The target was a bacterial protein containing a GmrSD restriction endonuclease domain. Its site combined strands bearing hydrophobic side chains with neighbouring helices and loops, and included several charged residues. All structures and binding effects described here were computed, and none should be taken as established until tested by experiment.

Target sequence: MKRDNDRQTAIILSIETTFEIEHIYARNRNEKENSLTDARNVESLGNKALLEKRINIRASDYRFTDKKKYYEGFTNSKGQIKEGTGVVELLDLTATSADFTENDIIDRYKKMIDR

Starting minibinder, 67 residues: SRAEFLERILELAVKAINQILRRAKADGTLPTMTKADLAAQVRRVFRARGYSDDDIEYVLENAGLNQ

Predicted complex (target, then binder):
Amino acid sequence: MKRDNDRQTAIILSIETTFEIEHIYARNRNEKENSLTDARNVESLGNKALLEKRINIRASDYRFTDKKKYYEGFTNSKGQIKEGTGVVELLDLTATSADFTENDIIDRYKKMIDR
Amino acid sequence: SRAEFLERILELAVKAINQILRRAKADGTLPTMTKADLAAQVRRVFRARGYSDDDIEYVLENAGLNQ
């Protein structure tokens, strides 16, 4: 059954209580494995989105390929449903991109500027 | 620049949304607050600060509150 009832969404927001700025490419990854050629890109608008704090905590500093399940939501090994984000922009990104690297930051920045 | 402007409104959006949610929790209305209710309050805050409807819709879209 497809939810279009705002009450269910409001209940999810009630559980969350806060939003944060998500760095899609995590800040501390820049230093470890796939360093950005321009470190300023980690702070680029193209790397930022709003995200519920509960999900931001779970997604931590993981690679985008691992973060996707936290954005989308998943059922854990105990059968518990972990709700995903309500932020459509992030869900669109997970549906269309396998990974999120510096070129994706740059491309997303351009798209956001052009809106 | 446009980029700096958009970054500023994202930061403002986080503060405004969280303040609205905090108030709704404190006054007991949060469990019945819809996305539409939250969006309406965000629009009011941003309009009061002089932001355009286009910029307000950008904020709402980023927060999953569009329409």

The binder's first helix supplied most of the initial interface. Its Arg2, Ala3, Leu6 and Glu7 lay against a patch formed by target Leu45, Tyr109 and Ile113. Farther along, binder Val14, Ile17, Asn18 and Leu21 covered the target segment from Thr17 to Ile21, with Val14 also reaching target Leu50. From the third helix, binder Tyr58 met target Met112 and Arg115. Each trial altered the incumbent, the best design up to that point.

The first trial, Ala3→Thr, left the score essentially unchanged, and the starting design remained the incumbent. Alanine had rested against target Tyr109, whereas threonine formed a hydrogen bond to it. The polar contact was apparently worth about as much as the small nonpolar one it replaced.

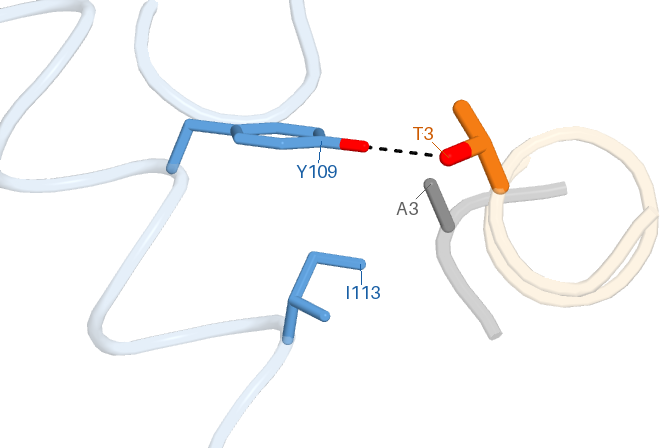
Ala3→Thr beside target Tyr109 and Ile113, with the old side chain in gray, the new one in orange and target residues in blue. In every panel, a dashed line is a polar contact in that particular model; the text goes by what most predictions agree on, which may be fewer bonds.

Asp55→Glu had no appreciable predicted effect and was set aside. Neither acid held a lasting contact with the target from this position in the third helix, so lengthening the side chain offered little. Elsewhere, binder Glu7 came to lie against target Lys48.

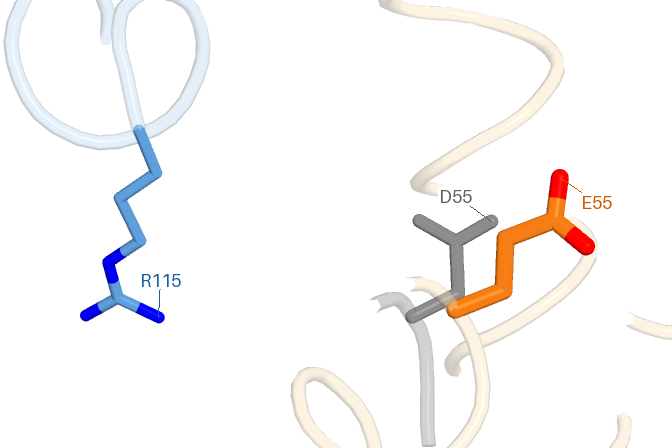
Asp55→Glu shown with target Arg115.

The calculation was likewise indifferent to Leu30→Tyr, which was not kept. Leucine in this binder loop had no regular partner, while tyrosine lay against target Leu13, Ser14 and Ile15 and hydrogen-bonded to the Ser14 backbone. The contacts did not explain why this added engagement brought no gain.

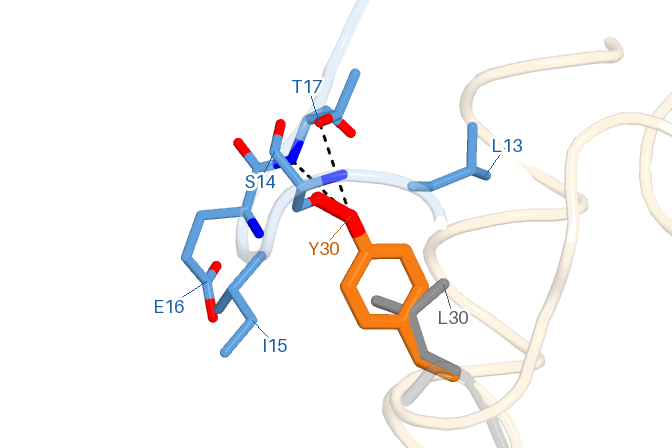
Leu30→Tyr alongside the target stretch from Leu13 to Thr17.

Asn62→Leu was superior by the score and gave a new incumbent. The asparagine, in the third helix, had only grazed target Ala49, Leu50, Val87, Glu89 and Arg108; leucine settled against target Met112. A hydrocarbon side chain probably suited this partly nonpolar recess because, unlike an amide, it could be buried without surrendering hydrogen bonds to water.

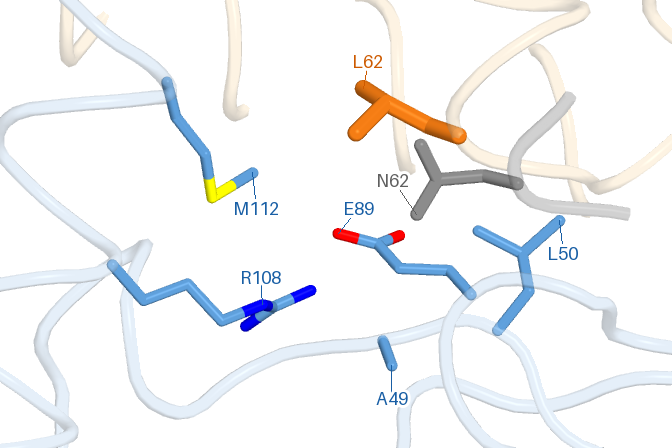
Asn62→Leu among target Ala49, Leu50, Glu89, Arg108 and Met112.

Leu10→Met and Glu11→Tyr, made together, were expected to yield a stronger binder, and both were carried forward. Leu10 had touched target Leu50, but methionine extended from the first helix to Ile21, Leu45 and Lys48 as well. Glu11 had lacked a stable partner, whereas tyrosine leaned on target Ile21 and hydrogen-bonded to Lys48. Binder Leu62 also reached target Leu50, and binder Arg2 hydrogen-bonded to the backbone of target Ile113. Fuller coverage of the strands was a plausible cause, although neither change could be credited separately.

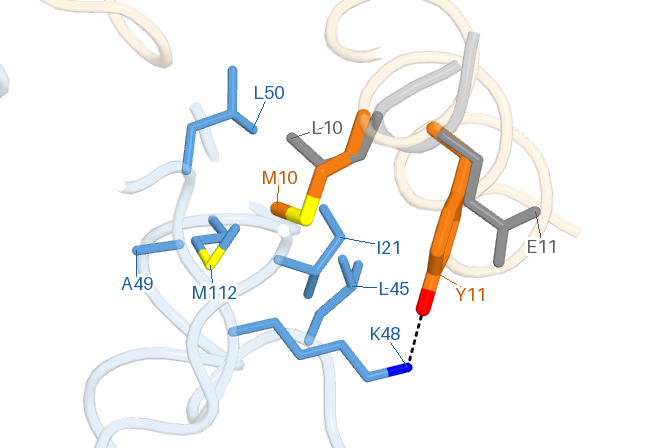
Leu10→Met and Glu11→Tyr with target Ile21, Leu45, Lys48 and Leu50.

For Tyr58→Asp the predicted effect was negative, so tyrosine stayed. Its packing against target Arg115 gave way to a salt bridge with the same residue. Meanwhile, binder Glu7 lost its salt bridge to target Lys48, and binder Ala3 and Tyr11 parted from target Tyr109 and Ile21, respectively. The new ion pair may have been too little compensation for the lost ring and the loosened first helix.

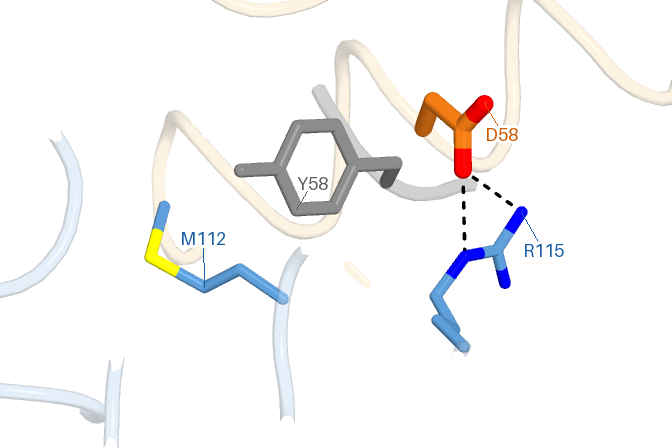
Tyr58→Asp near target Met112 and Arg115.

Glu7→His scored about level with the incumbent and was not adopted. In place of the salt bridge to target Lys48, histidine made a hydrogen bond to that lysine and lay against both it and target Leu45. The two ways of engaging the lysine seemed roughly equivalent.

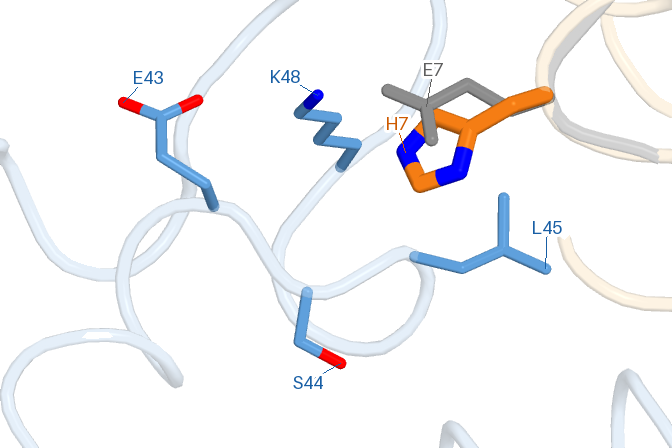
Glu7→His with target Glu43, Ser44, Leu45 and Lys48.

Thr34→Ile was disfavored by the calculation and discarded. This binder loop residue switched partners, from target Asp6 to Ile11. Binder Met10 gained target Ala49 but lost Leu45, and binder Leu62 lost target Leu50. The cost may have lain in this disturbance of central packing, which a nonpolar contact at the periphery did not repay.

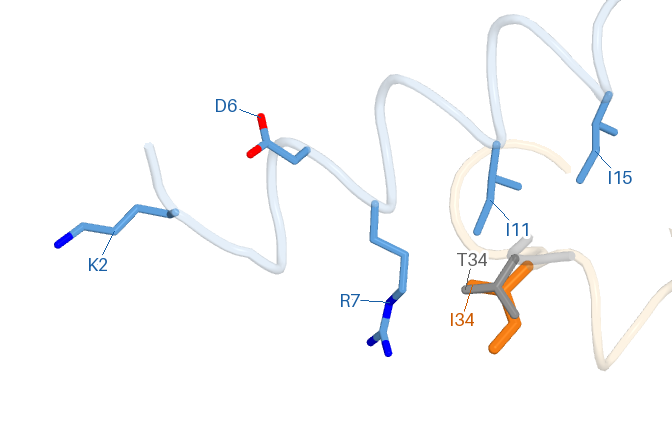
Thr34→Ile amid target Lys2, Asp6, Arg7, Ile11 and Ile15.

The combination of Leu38→Ile and Ala63→Met was far inferior by the score, and the incumbent stood. Position 38, in the second helix, went from no persistent contact to a faint one with target Leu13. In the third helix, methionine pressed on target Phe19 and Leu50, which alanine had merely skirted, while binder Val14 and Leu62 both lost hold of Leu50. This suggested crowding, though the pair alone could not show which change was responsible.

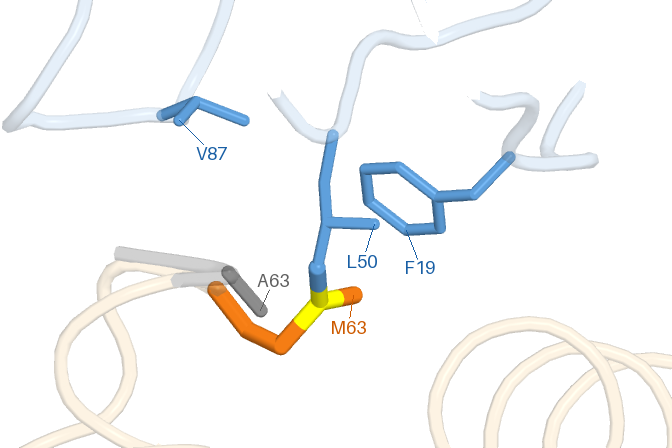
Ala63→Met with target Phe19, Leu50 and Val87.

Tried alone, Ala63→Met was expected to hurt and was also rejected. Methionine again claimed target Leu50, this time at the expense of binder Met10 and Leu62. In both trials, then, the larger side chain appeared to displace neighbours that already covered that surface, although the penalty here was smaller than for the pair.

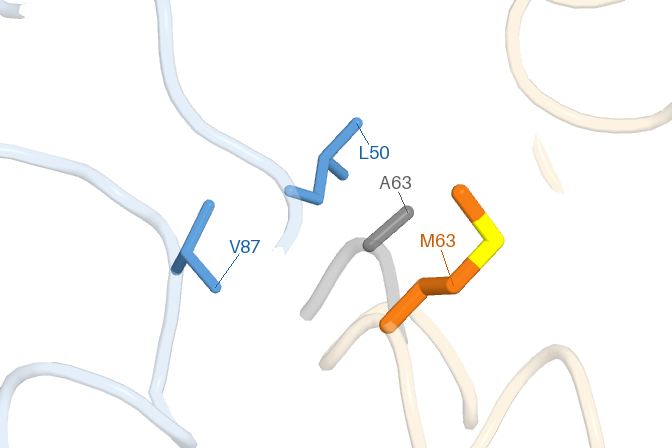
Ala63→Met beside target Leu50 and Val87.

Leu38→Ile by itself was neutral in the calculation, and leucine was retained. Neither isomer engaged the target consistently. The separate trials thus pointed to Met63 as the main liability in the pair, with isoleucine perhaps adding a cost only in its company.

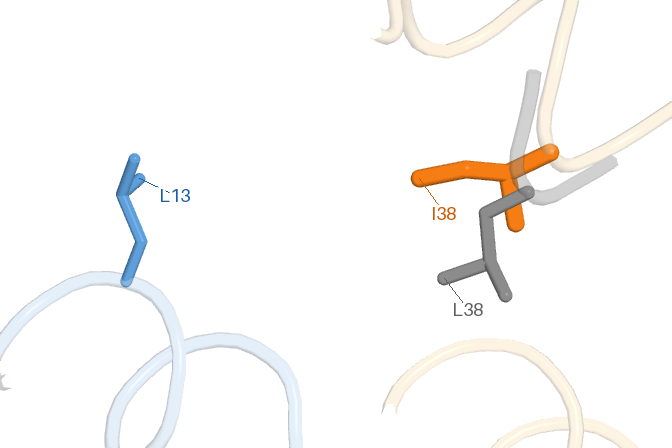
Leu38→Ile shown with target Leu13.

With Met10→Tyr, the design was expected to be a much weaker binder, and methionine remained. The ring kept target Ile21, Lys48 and Leu50, gave up Leu45, and added Ala49 and Met112. However, binder Ala3 and Leu6 separated from target Tyr109 and Ile113, and the salt bridge from binder Glu7 to Lys48 broke. A bulky, rigid ring probably could not fit here without unseating the beginning of the helix.

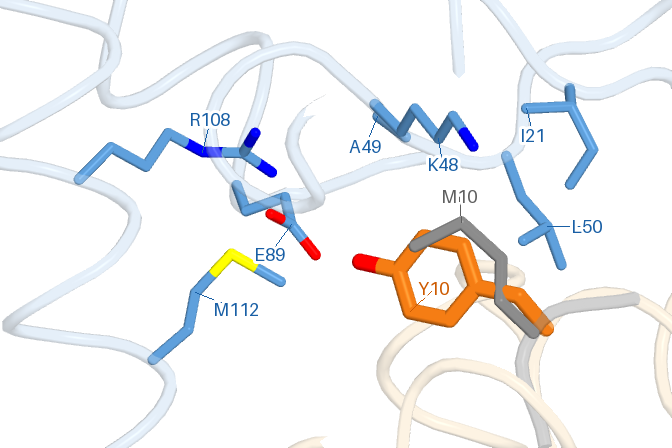
Met10→Tyr among target Ile21, Lys48, Ala49, Leu50 and Met112.

Met10→Ile together with Tyr58→Arg had a negative predicted effect, and neither was kept. The shorter, branched isoleucine retained target Ile21 and Leu50 but not Leu45 or Lys48. Arginine hydrogen-bonded to the backbone of target Met112 and lay against Arg115, bringing like charges together. The salt bridge from binder Glu7 was again lost. Reduced reach, charge repulsion or both could have accounted for the decline.

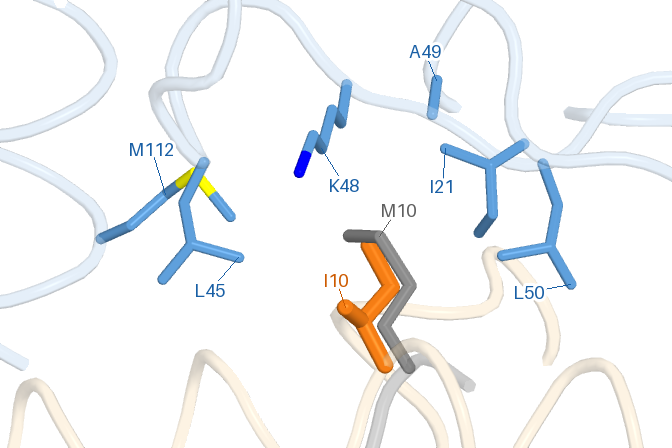
Met10→Ile with target Ile21, Leu45, Lys48 and Leu50.

Asn18→Arg was favored by the calculation and entered the incumbent. The asparagine, in the first helix, had touched target Thr18 and Phe19 and hydrogen-bonded to the Phe19 backbone; arginine instead formed a salt bridge with target Glu20. Nearby, binder Val14 gained target Phe19, and binder Leu21 gained target Thr18. Charge pairing and this adjusted packing seemingly outweighed the losses, which included the hydrogen bonds from binder Arg2 and Tyr11.

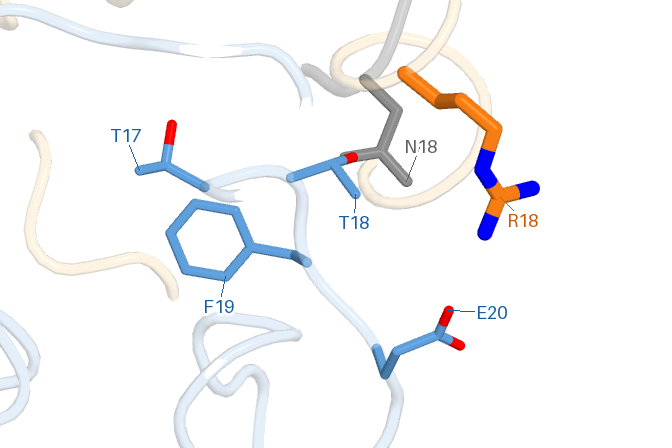
Asn18→Arg alongside target Thr17, Thr18, Phe19 and Glu20.

Val59→Ser proved inferior by the score and was dropped. Valine, in the third helix, had only brushed target Leu50, and serine made no lasting contact. Binder Asp54 lost a salt bridge to target Arg115, and binder Leu38 lost the contact it now had with target Leu13. The effect was perhaps indirect, since serine supports helices and hydrophobic cores poorly.

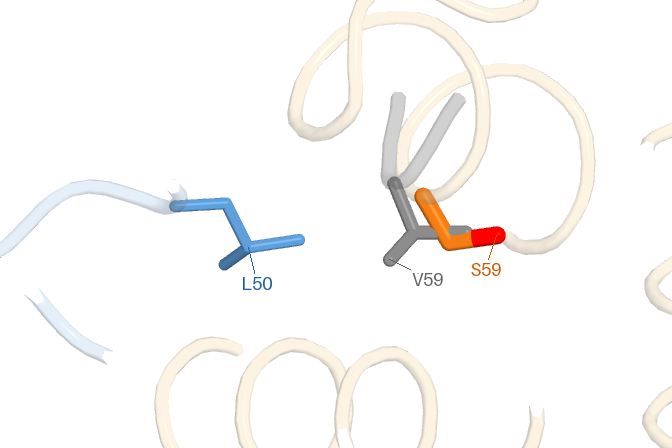
Val59→Ser shown with target Leu50.

Lys25→Glu was expected neither to help nor to hurt, and the incumbent was unchanged. Lysine, late in the first helix, had scarcely reached target Ile15, and glutamate found no regular partner. Reversing the charge presumably mattered little because neither residue formed an ion pair with the target.

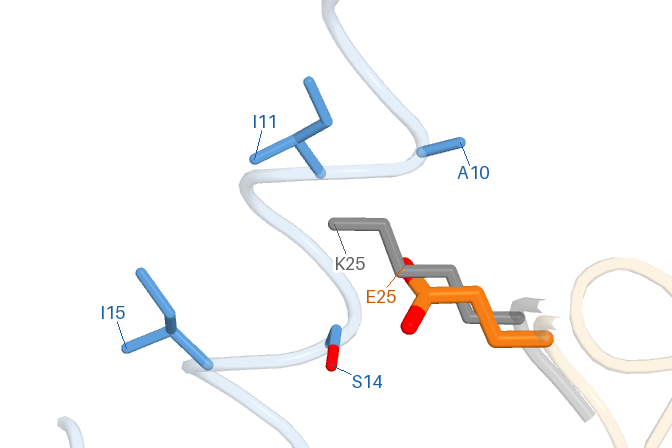
Lys25→Glu with target Ala10, Ile11, Ser14 and Ile15.

Combining Arg22→Lys with Lys25→Glu also left the score about where it was, and the pair was not retained. Arg22 had rested on target Ile15, a contact that lysine did not maintain, while Glu25 only skimmed target Ser14. This end of the first helix appeared tolerant.

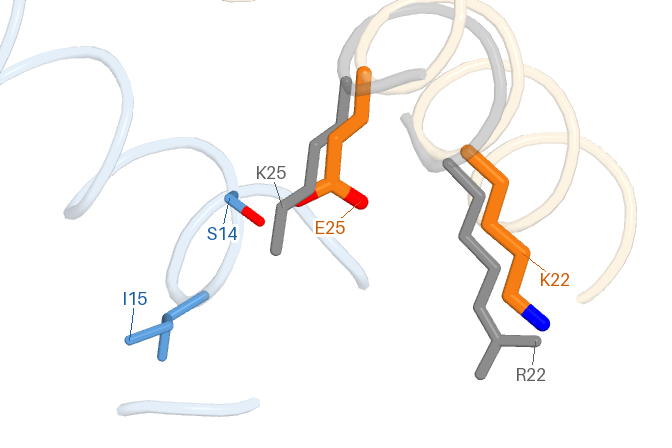
Arg22→Lys and Lys25→Glu near target Ser14 and Ile15.

On its own, Arg22→Lys made no clear predicted difference, so arginine stayed. The contact with target Ile15 disappeared again, while binder Leu21 picked up target Thr17. With each single change neutral, the result for the pair was unlikely to have concealed opposing effects.

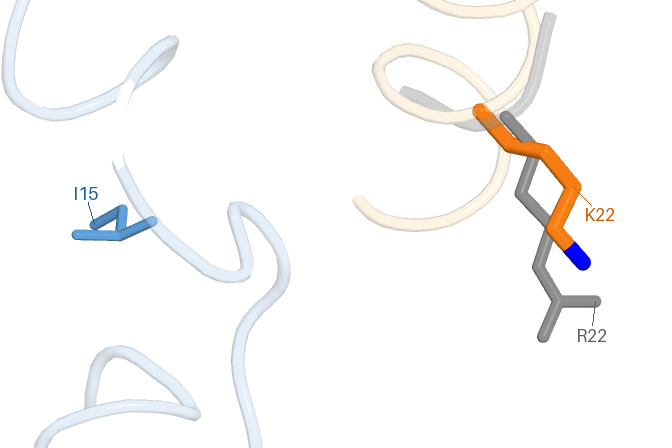
Arg22→Lys beside target Ile15.

Pro31→Ile was neither favored nor disfavored, and proline was kept. The loop proline had no sustained contact, and isoleucine made only a glancing one with target Ile11. Binder Leu30 and Leu38 both let go of target Leu13 without evident cost, suggesting that this peripheral packing contributed little.

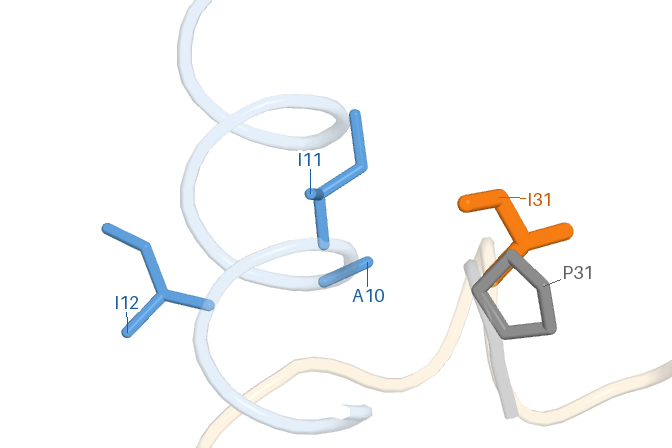
Pro31→Ile with target Ala10, Ile11 and Ile12.

The best design overall carried Leu10→Met, Glu11→Tyr, Asn18→Arg and Asn62→Leu. It was far superior to the starting design by the score, and its interface was predicted with confidence.

Final sequence: SRAEFLERIMYLAVKAIRQILRRAKADGTLPTMTKADLAAQVRRVFRARGYSDDDIEYVLELAGLNQ

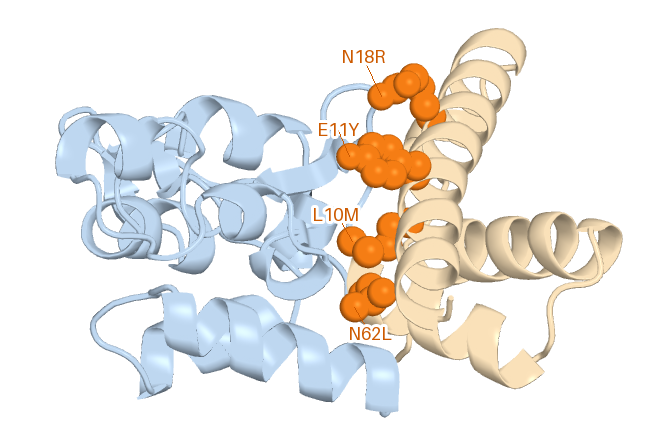
The whole final complex, with the target in pale blue, the binder in pale orange and side chains that differ from the start as orange spheres.

The predictions favored a binder whose first helix laid nonpolar side chains across target Phe19, Ile21 and Leu50. Flexible Met10 and aromatic Tyr11, tested as a pair, served there alongside Val14 and Ile17, and Arg18 supplied a long, positive side chain opposite target Glu20. At binder position 7, either glutamate or histidine could engage target Lys48. On the third helix, the calculation preferred nonpolar Leu62 against target Met112, aromatic Tyr58 against target Arg115, valine over serine at position 59 and a small alanine at position 63. Binder Asp54 and Glu61 also paired with Arg115 in the final model, though neither was varied.

The changes to avoid, by the same predictions, were a bulky ring at binder position 10, a long side chain at 63, aspartate at 58, serine at 59 and isoleucine at 34, as well as Ile10 combined with Arg58. Most of these gained a local contact while undoing others across the interface. The substitutions tried at binder positions 3, 22, 25, 30, 31, 38 and 55 made little difference on their own. The computed gains came from side chains that complemented the centre of the site while leaving room for their neighbours.